Side-chain substitutions in a minibinder against acyl-CoA-binding protein

The target was acyl-CoA-binding protein, a small helical protein that carries acyl-CoA esters within cells. The site combined an exposed, partly hydrophobic loop with a neighbouring helical surface bordered by lysines. All structures and binding outcomes described here were computed, and none was measured.

Target sequence: MTTFEEAAQKVKEFTKKPSNDELLSLYGLYKQGTDGDCNISEPWAVQVEAKAKYNAWNALKGTSKEDAKAKYVALYEQLATKYA

Starting binder, 92 residues: SITLEDIKAYMKDPSKFEGAVEIVRDISPVMYRRLMRIVREQERVNREAREDSPEAFFDTDAEDARASRRMEGFARDLYNNPEFLREFRRLQ

In the starting model, binder helices 1 and 4 surrounded W44 of the target loop, while binder F17 and V39 lay against target V46. Binder F57 and F58 rested on the helical surface around target L23, L24, L26 and Y27. Each step altered the current lead, meaning the best binder up to that point.

1. Under D13→Y/D64→S, the predicted affinity of the binder moved downward. Binder D13, in a loop, had only grazed target A45, and D64 in helix 4 had hydrogen-bonded through its backbone to target Q47. The variant could not be placed reliably on the target, so its contacts offered no explanation and neither substitution could be blamed alone. The starting design remained the current lead.

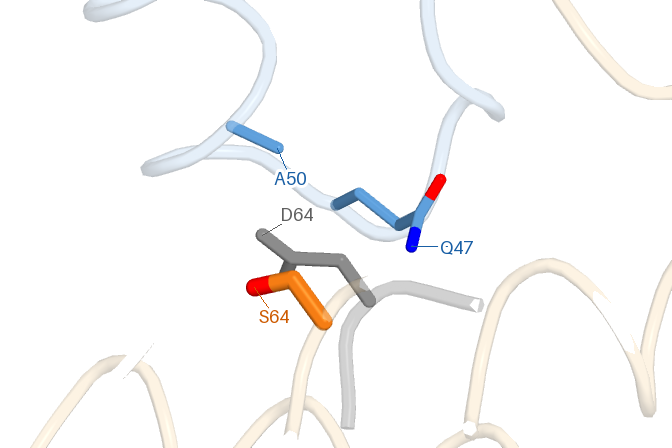
D64→S near target Q47 and A50, with the old side chain in gray, the new one in orange and target residues in blue. Only one of the repeated predictions is pictured each time, with dashes for its possible hydrogen bonds; the text goes by what most predictions agree on, which may be fewer bonds.

2. Compared with the current lead, F58→M/E72→V was predicted to be roughly equivalent. Both helix 4 positions kept their partners: methionine lay against target L26 and Y27 as phenylalanine had, and valine took over the contact with target W44. A long, flexible hydrophobic side chain could apparently stand in for the ring at position 58. The pair was not retained.

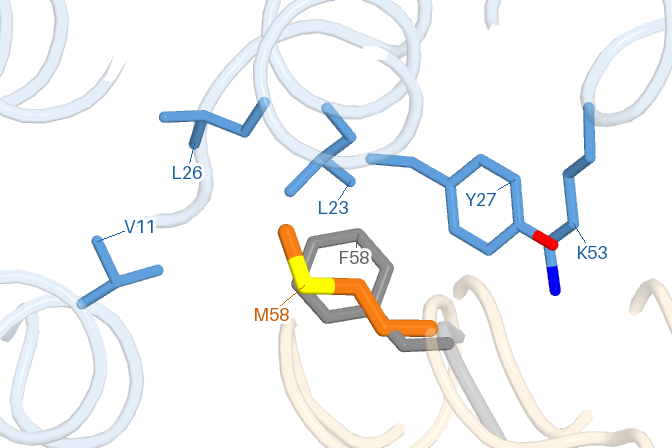
F58→M among target V11, L23, L26, Y27 and K53.

3. Swapped into the current lead, D64→L/M71→G impaired predicted binding. In helix 4, L64 touched target A50, but the backbone hydrogen bond to target Q47 was gone. Binder M71 had covered target W44 and V46, whereas glycine hardly reached W44. Packing around that tryptophan shifted from binder K8 and K12 to F17 and L35. Glycine removes a side chain and tends to destabilize helices, a plausible cost, although position 64 may also have contributed. The variant was discarded.

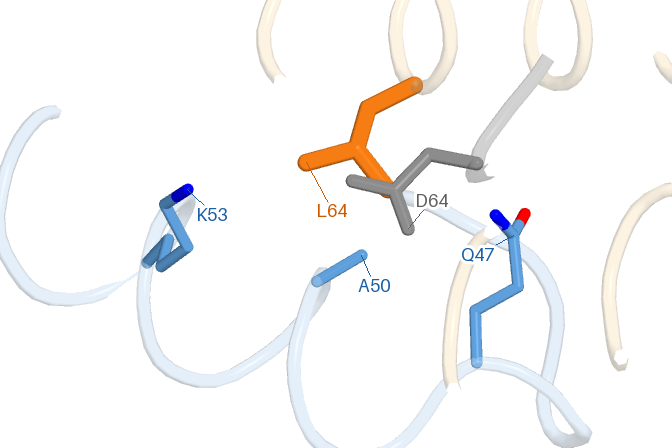
D64→L beside target Q47, A50 and K53.

4. With F57→E/F58→Y, the target was expected to be held about as tightly as before. Binder F57 in helix 4 had contacted target L23, L24, E49 and K53, while glutamate only brushed L23 and K53. Position 58 moved from target L26 and Y27 to Y30, and binder R50 lost its salt bridge to target E49. New contacts may have compensated, since binder Q42 met target V46 and binder N46 hydrogen-bonded to the backbone of target E49. The current lead was unchanged.

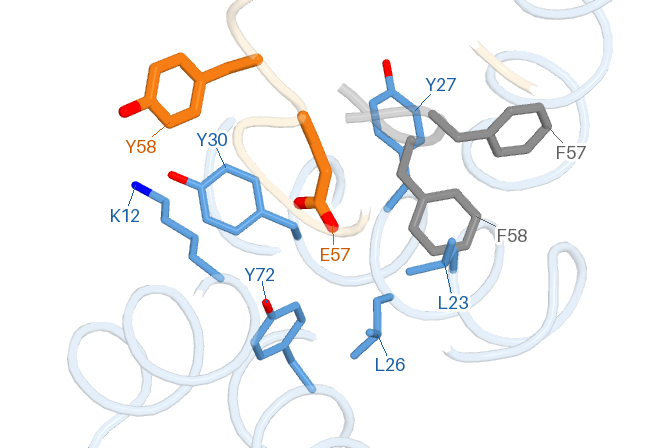
F57→E/F58→Y near target L23, L26, Y27 and Y30, with the old binder superimposed on the new pose.

5. Under A49→V/E55→K, the computed affinity moved upward. Binder A49 in helix 3 had made no lasting contact, and the larger valine reached target E49. In helix 4, E55 had rested against target K12, which the new lysine scarcely touched. Binder Q42 gained packing with target V46, binder N46 bonded to that residue's backbone, and binder F58 reached target Y30. A closer fit of helix 3 along the target loop was a reasonable inference, though the substitutions were not tested separately. Both were carried forward.

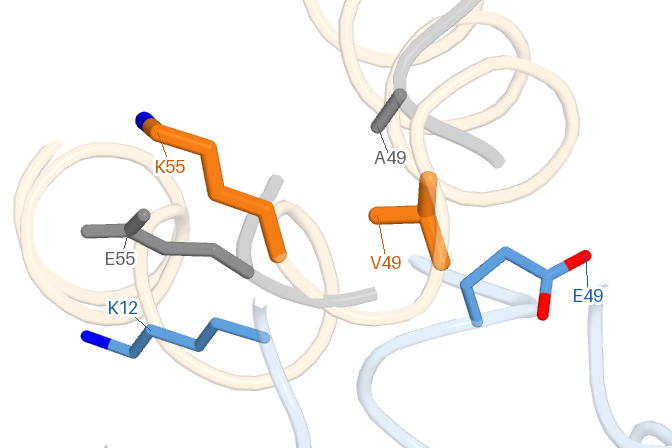
A49→V/E55→K with target E49 and K12.

6. Set against the current lead, T60→S/A67→L was predicted to bind better. Little changed at these helix 4 positions: serine kept the hydrogen bond to target K53, and leucine, like alanine, only skimmed target Q47. Elsewhere, binder Q42 gained a hydrogen bond to target Q47, and the backbone of binder D52 gained one to target K17. Binder P54 shifted from target V11 and L23 to K17, and binder F58 left target Y30. The benefit may therefore have come from a small repositioning. Both substitutions were kept.

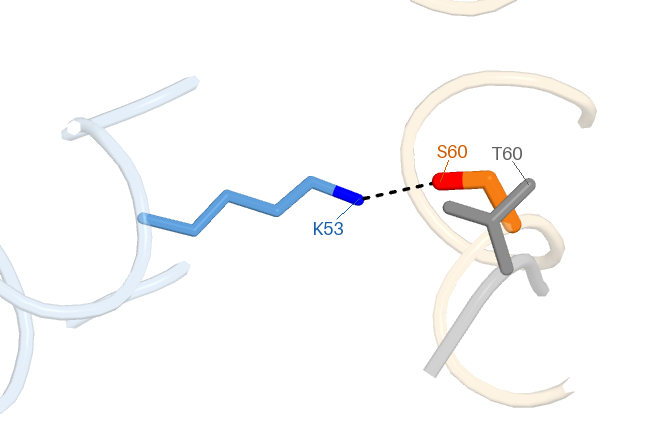
T60→S beside target K53.

7. Introduced into the current lead, F57→D/F58→I severely impaired modelled binding. Together, the two rings had covered target V11, K12, L23, L24, L26, Y27 and K53. Aspartate retained only a backbone hydrogen bond to K53, and isoleucine lay against Y27 and Y30. New salt bridges from binder D61 and D64 came with lost contacts along helix 3. Since glutamate and tyrosine had been tolerated here in step 4, on an earlier lead, the shorter replacements perhaps lacked the reach to cover this surface. The pair was rejected.

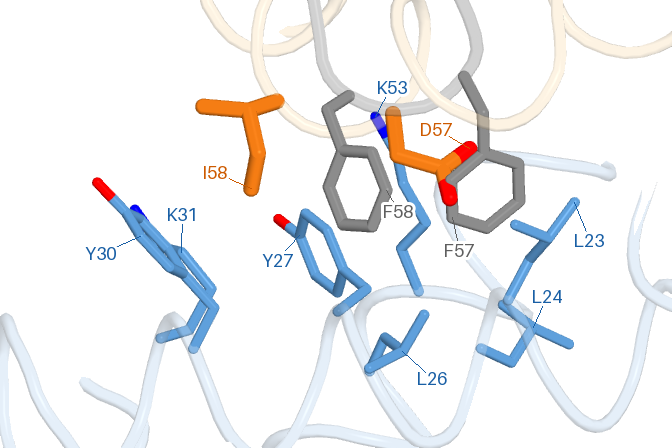
F57→D/F58→I among target L23, L24, L26, Y27, Y30 and K53.

8. With D52→L/D59→P, the target was expected to be held far more weakly. Binder loop position 52 lost its backbone hydrogen bond to target K17. Position 59 in helix 4 gave up a salt bridge with target K12 and instead met target E49 and K53, while binder V39, Q42 and N46 lost contacts with the target loop. Proline lacks an amide hydrogen and restricts the backbone, so it may have reoriented this segment, but its effect was not isolated. Neither substitution was kept.

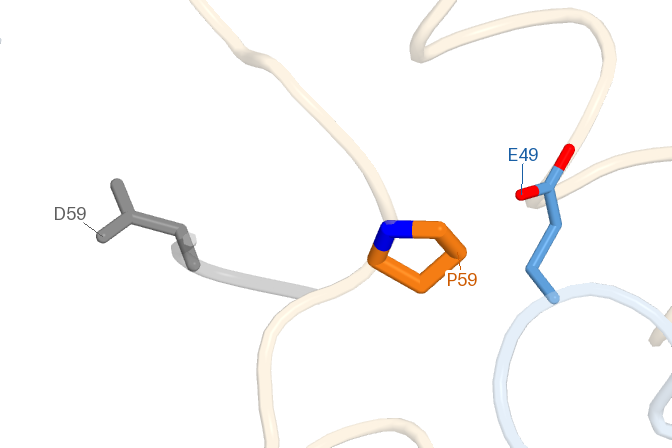
D59→P near target E49, with the old binder superimposed on the new pose.

9. Under A75→V, the predicted affinity scarcely moved. Alanine and valine at this helix 4 position both touched target W44. There seemed to be room for a slightly larger hydrophobic group but no reward for it, and alanine stayed.

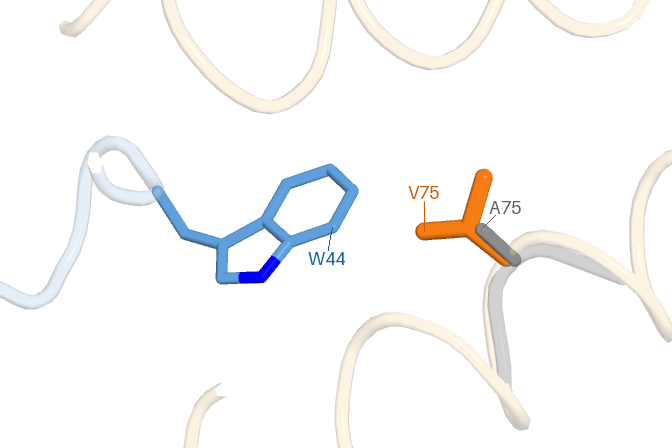
A75→V beside target W44.

10. Relative to the current lead, E22→R/V30→A was computed to be about equivalent. These positions, in binder helices 2 and 3, made no persistent contact with the target before or after substitution, which probably explained why even a charge reversal mattered little. The pair was not adopted.

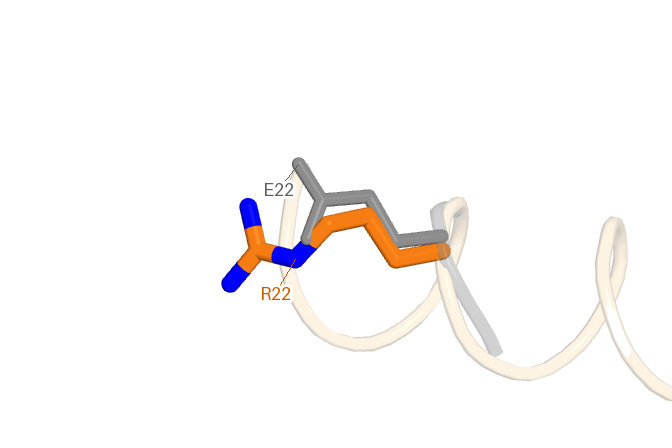
E22→R, with no target residue close enough to be drawn.

11. Placed in the current lead, N46→R greatly impaired predicted binding. The asparagine in helix 3 had hydrogen-bonded to the backbone of target V46 and lain against E49. Arginine made only glancing contact with target V48 and E49. Binder Q42 also lost its bond to target Q47, and binder V49 and R50 lost their packing and salt bridge with target E49. This single substitution suggested that a short amide fitted against the loop where a long, charged side chain could not. Asparagine was retained.

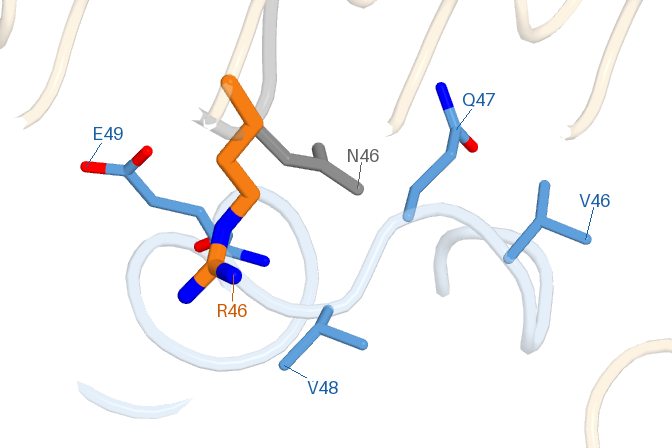
N46→R beside target V46, Q47, V48 and E49.

12. With D52→G, the target was expected to be held more tightly. Both residues at this binder loop position made the same backbone hydrogen bond to target K17, so the contacts did not explain the gain. Glycine permits backbone angles that are costly for other residues and may have eased the turn between helices 3 and 4. The substitution was carried forward.

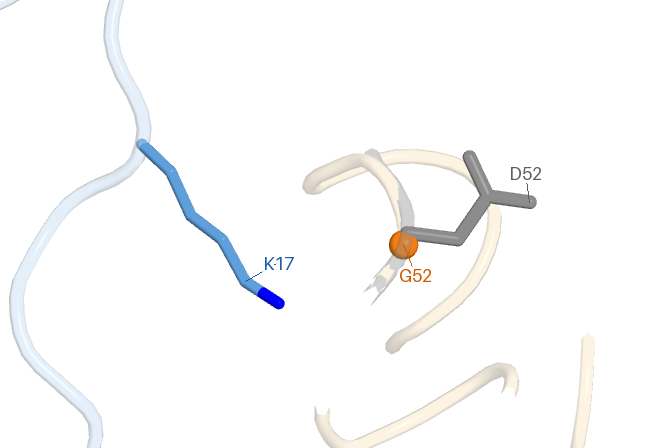
D52→G beside target K17.

13. Under D64→E, the modelled affinity stayed about level. Glutamate preserved the backbone hydrogen bond to target Q47 and the packing with target A50, and added a side-chain bond to Q47. An exposed hydrogen bond competes with water, which may be why the addition brought no clear benefit. Aspartate remained in the current lead.

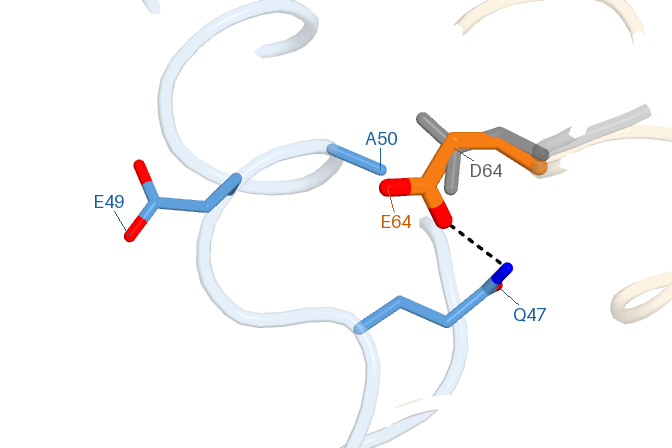
D64→E near target Q47, E49 and A50.

14. Compared with the current lead, F58→Q/M71→I was predicted to be far worse. Binder F58 had nestled among target V11, K12, L23, L26 and Y27, whereas glutamine only grazed K12, Y30 and Y72. Binder G52 and P54 also lost their hold on target K17. Isoleucine at position 71 kept contact with target W44 and added Q47. Putting a polar amide on a largely hydrophobic patch was thus the likelier cause, though not a proven one. The variant was discarded.

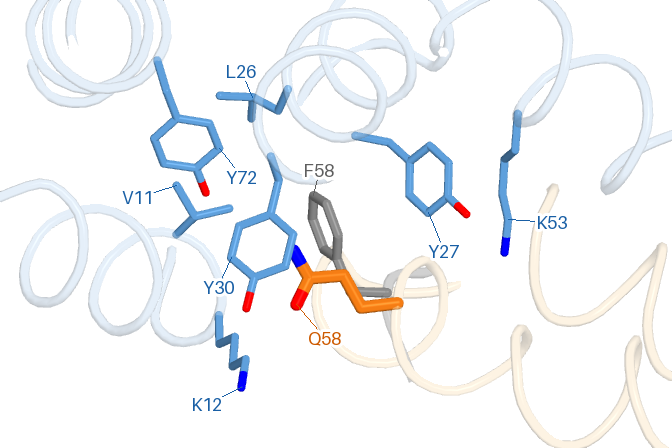
F58→Q with target V11, K12, L26, Y27, Y30 and Y72.

15. Swapped into the current lead, K8→V/N46→F sharply reduced computed binding. Valine in helix 1 still touched target W44, although binder E72 no longer did. Phenylalanine kept position 46 against target E49, but its ring could not reproduce the hydrogen bond to the backbone of target V46. Taken with step 11, this pointed to the loss of asparagine, without excluding a cost at position 8. Neither substitution was kept.

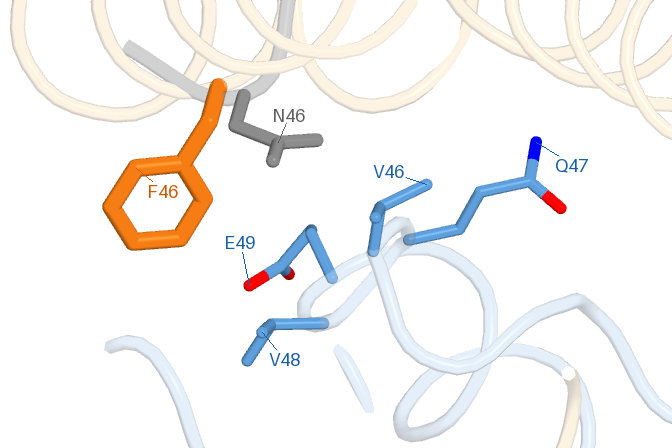
N46→F beside target V46, Q47, V48 and E49.

16. With K55→R, the target was expected to be held about equally tightly. Arginine in helix 4 lay against target K12, as lysine did in the current lead, and formed a salt bridge with target E13. It also brought its positive charge close to that of target K12, so attraction and repulsion may have cancelled. The binder kept its lysine.

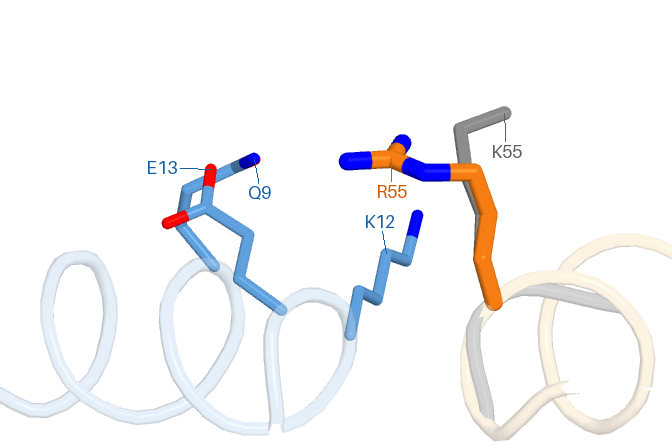
K55→R near target Q9, K12 and E13.

17. Under P54→I, the predicted affinity showed little movement. Proline, early in helix 4, had touched target K12 and K17, while isoleucine spread across target V11, F14, K17 and P18. However, binder K55 and F58 lost contact with target K12, and F58 also left target L23. The new packing apparently came at the expense of its neighbours, and proline stayed.

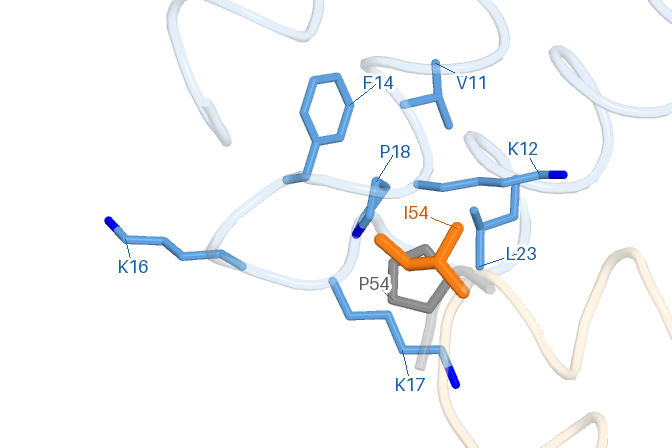
P54→I among target V11, K12, F14, K17, P18 and L23.

The best design overall emerged from step 12. It carried A49→V/D52→G/E55→K/T60→S/A67→L, had a confidently modelled interface, and was predicted to bind far better than the starting design.

Final binder: SITLEDIKAYMKDPSKFEGAVEIVRDISPVMYRRLMRIVREQERVNREVREGSPKAFFDSDAEDARLSRRMEGFARDLYNNPEFLREFRRLQ

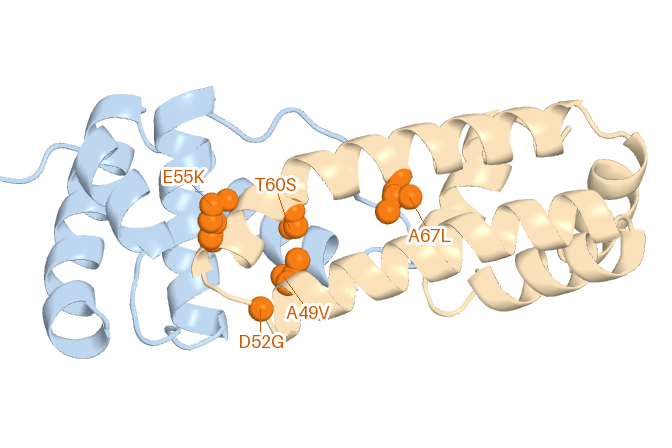
The final complex, with the target in pale blue, the binder in pale orange and side chains that differ from the start as orange spheres.

Taken together, the predictions favoured a binder that held the target loop and the helical patch at once. Binder K8, M11, K12, M71, E72 and A75 enclosed target W44, with S68 supplying hydrogen bonds, while binder F17, V39 and Q42 covered target V46. Beside this loop, the preferred residue at binder position 46 was asparagine, whose short amide bonded to the target backbone. On the helical patch, binder F57 and F58 supplied broad hydrophobic packing. Variants with methionine or tyrosine at 58 held level, the latter even with glutamate at 57.

Around these anchors, the models favoured glycine at binder position 52, V49 together with K55, and S60 together with L67, and accepted either acidic residue at 64. They disfavoured arginine at 46, as well as paired substitutions that put phenylalanine at 46, isoleucine or glutamine at 58, proline at 59, an uncharged residue at 64 or glycine at 71. Extra contacts brought no predicted gain when they displaced existing packing or drew like charges together.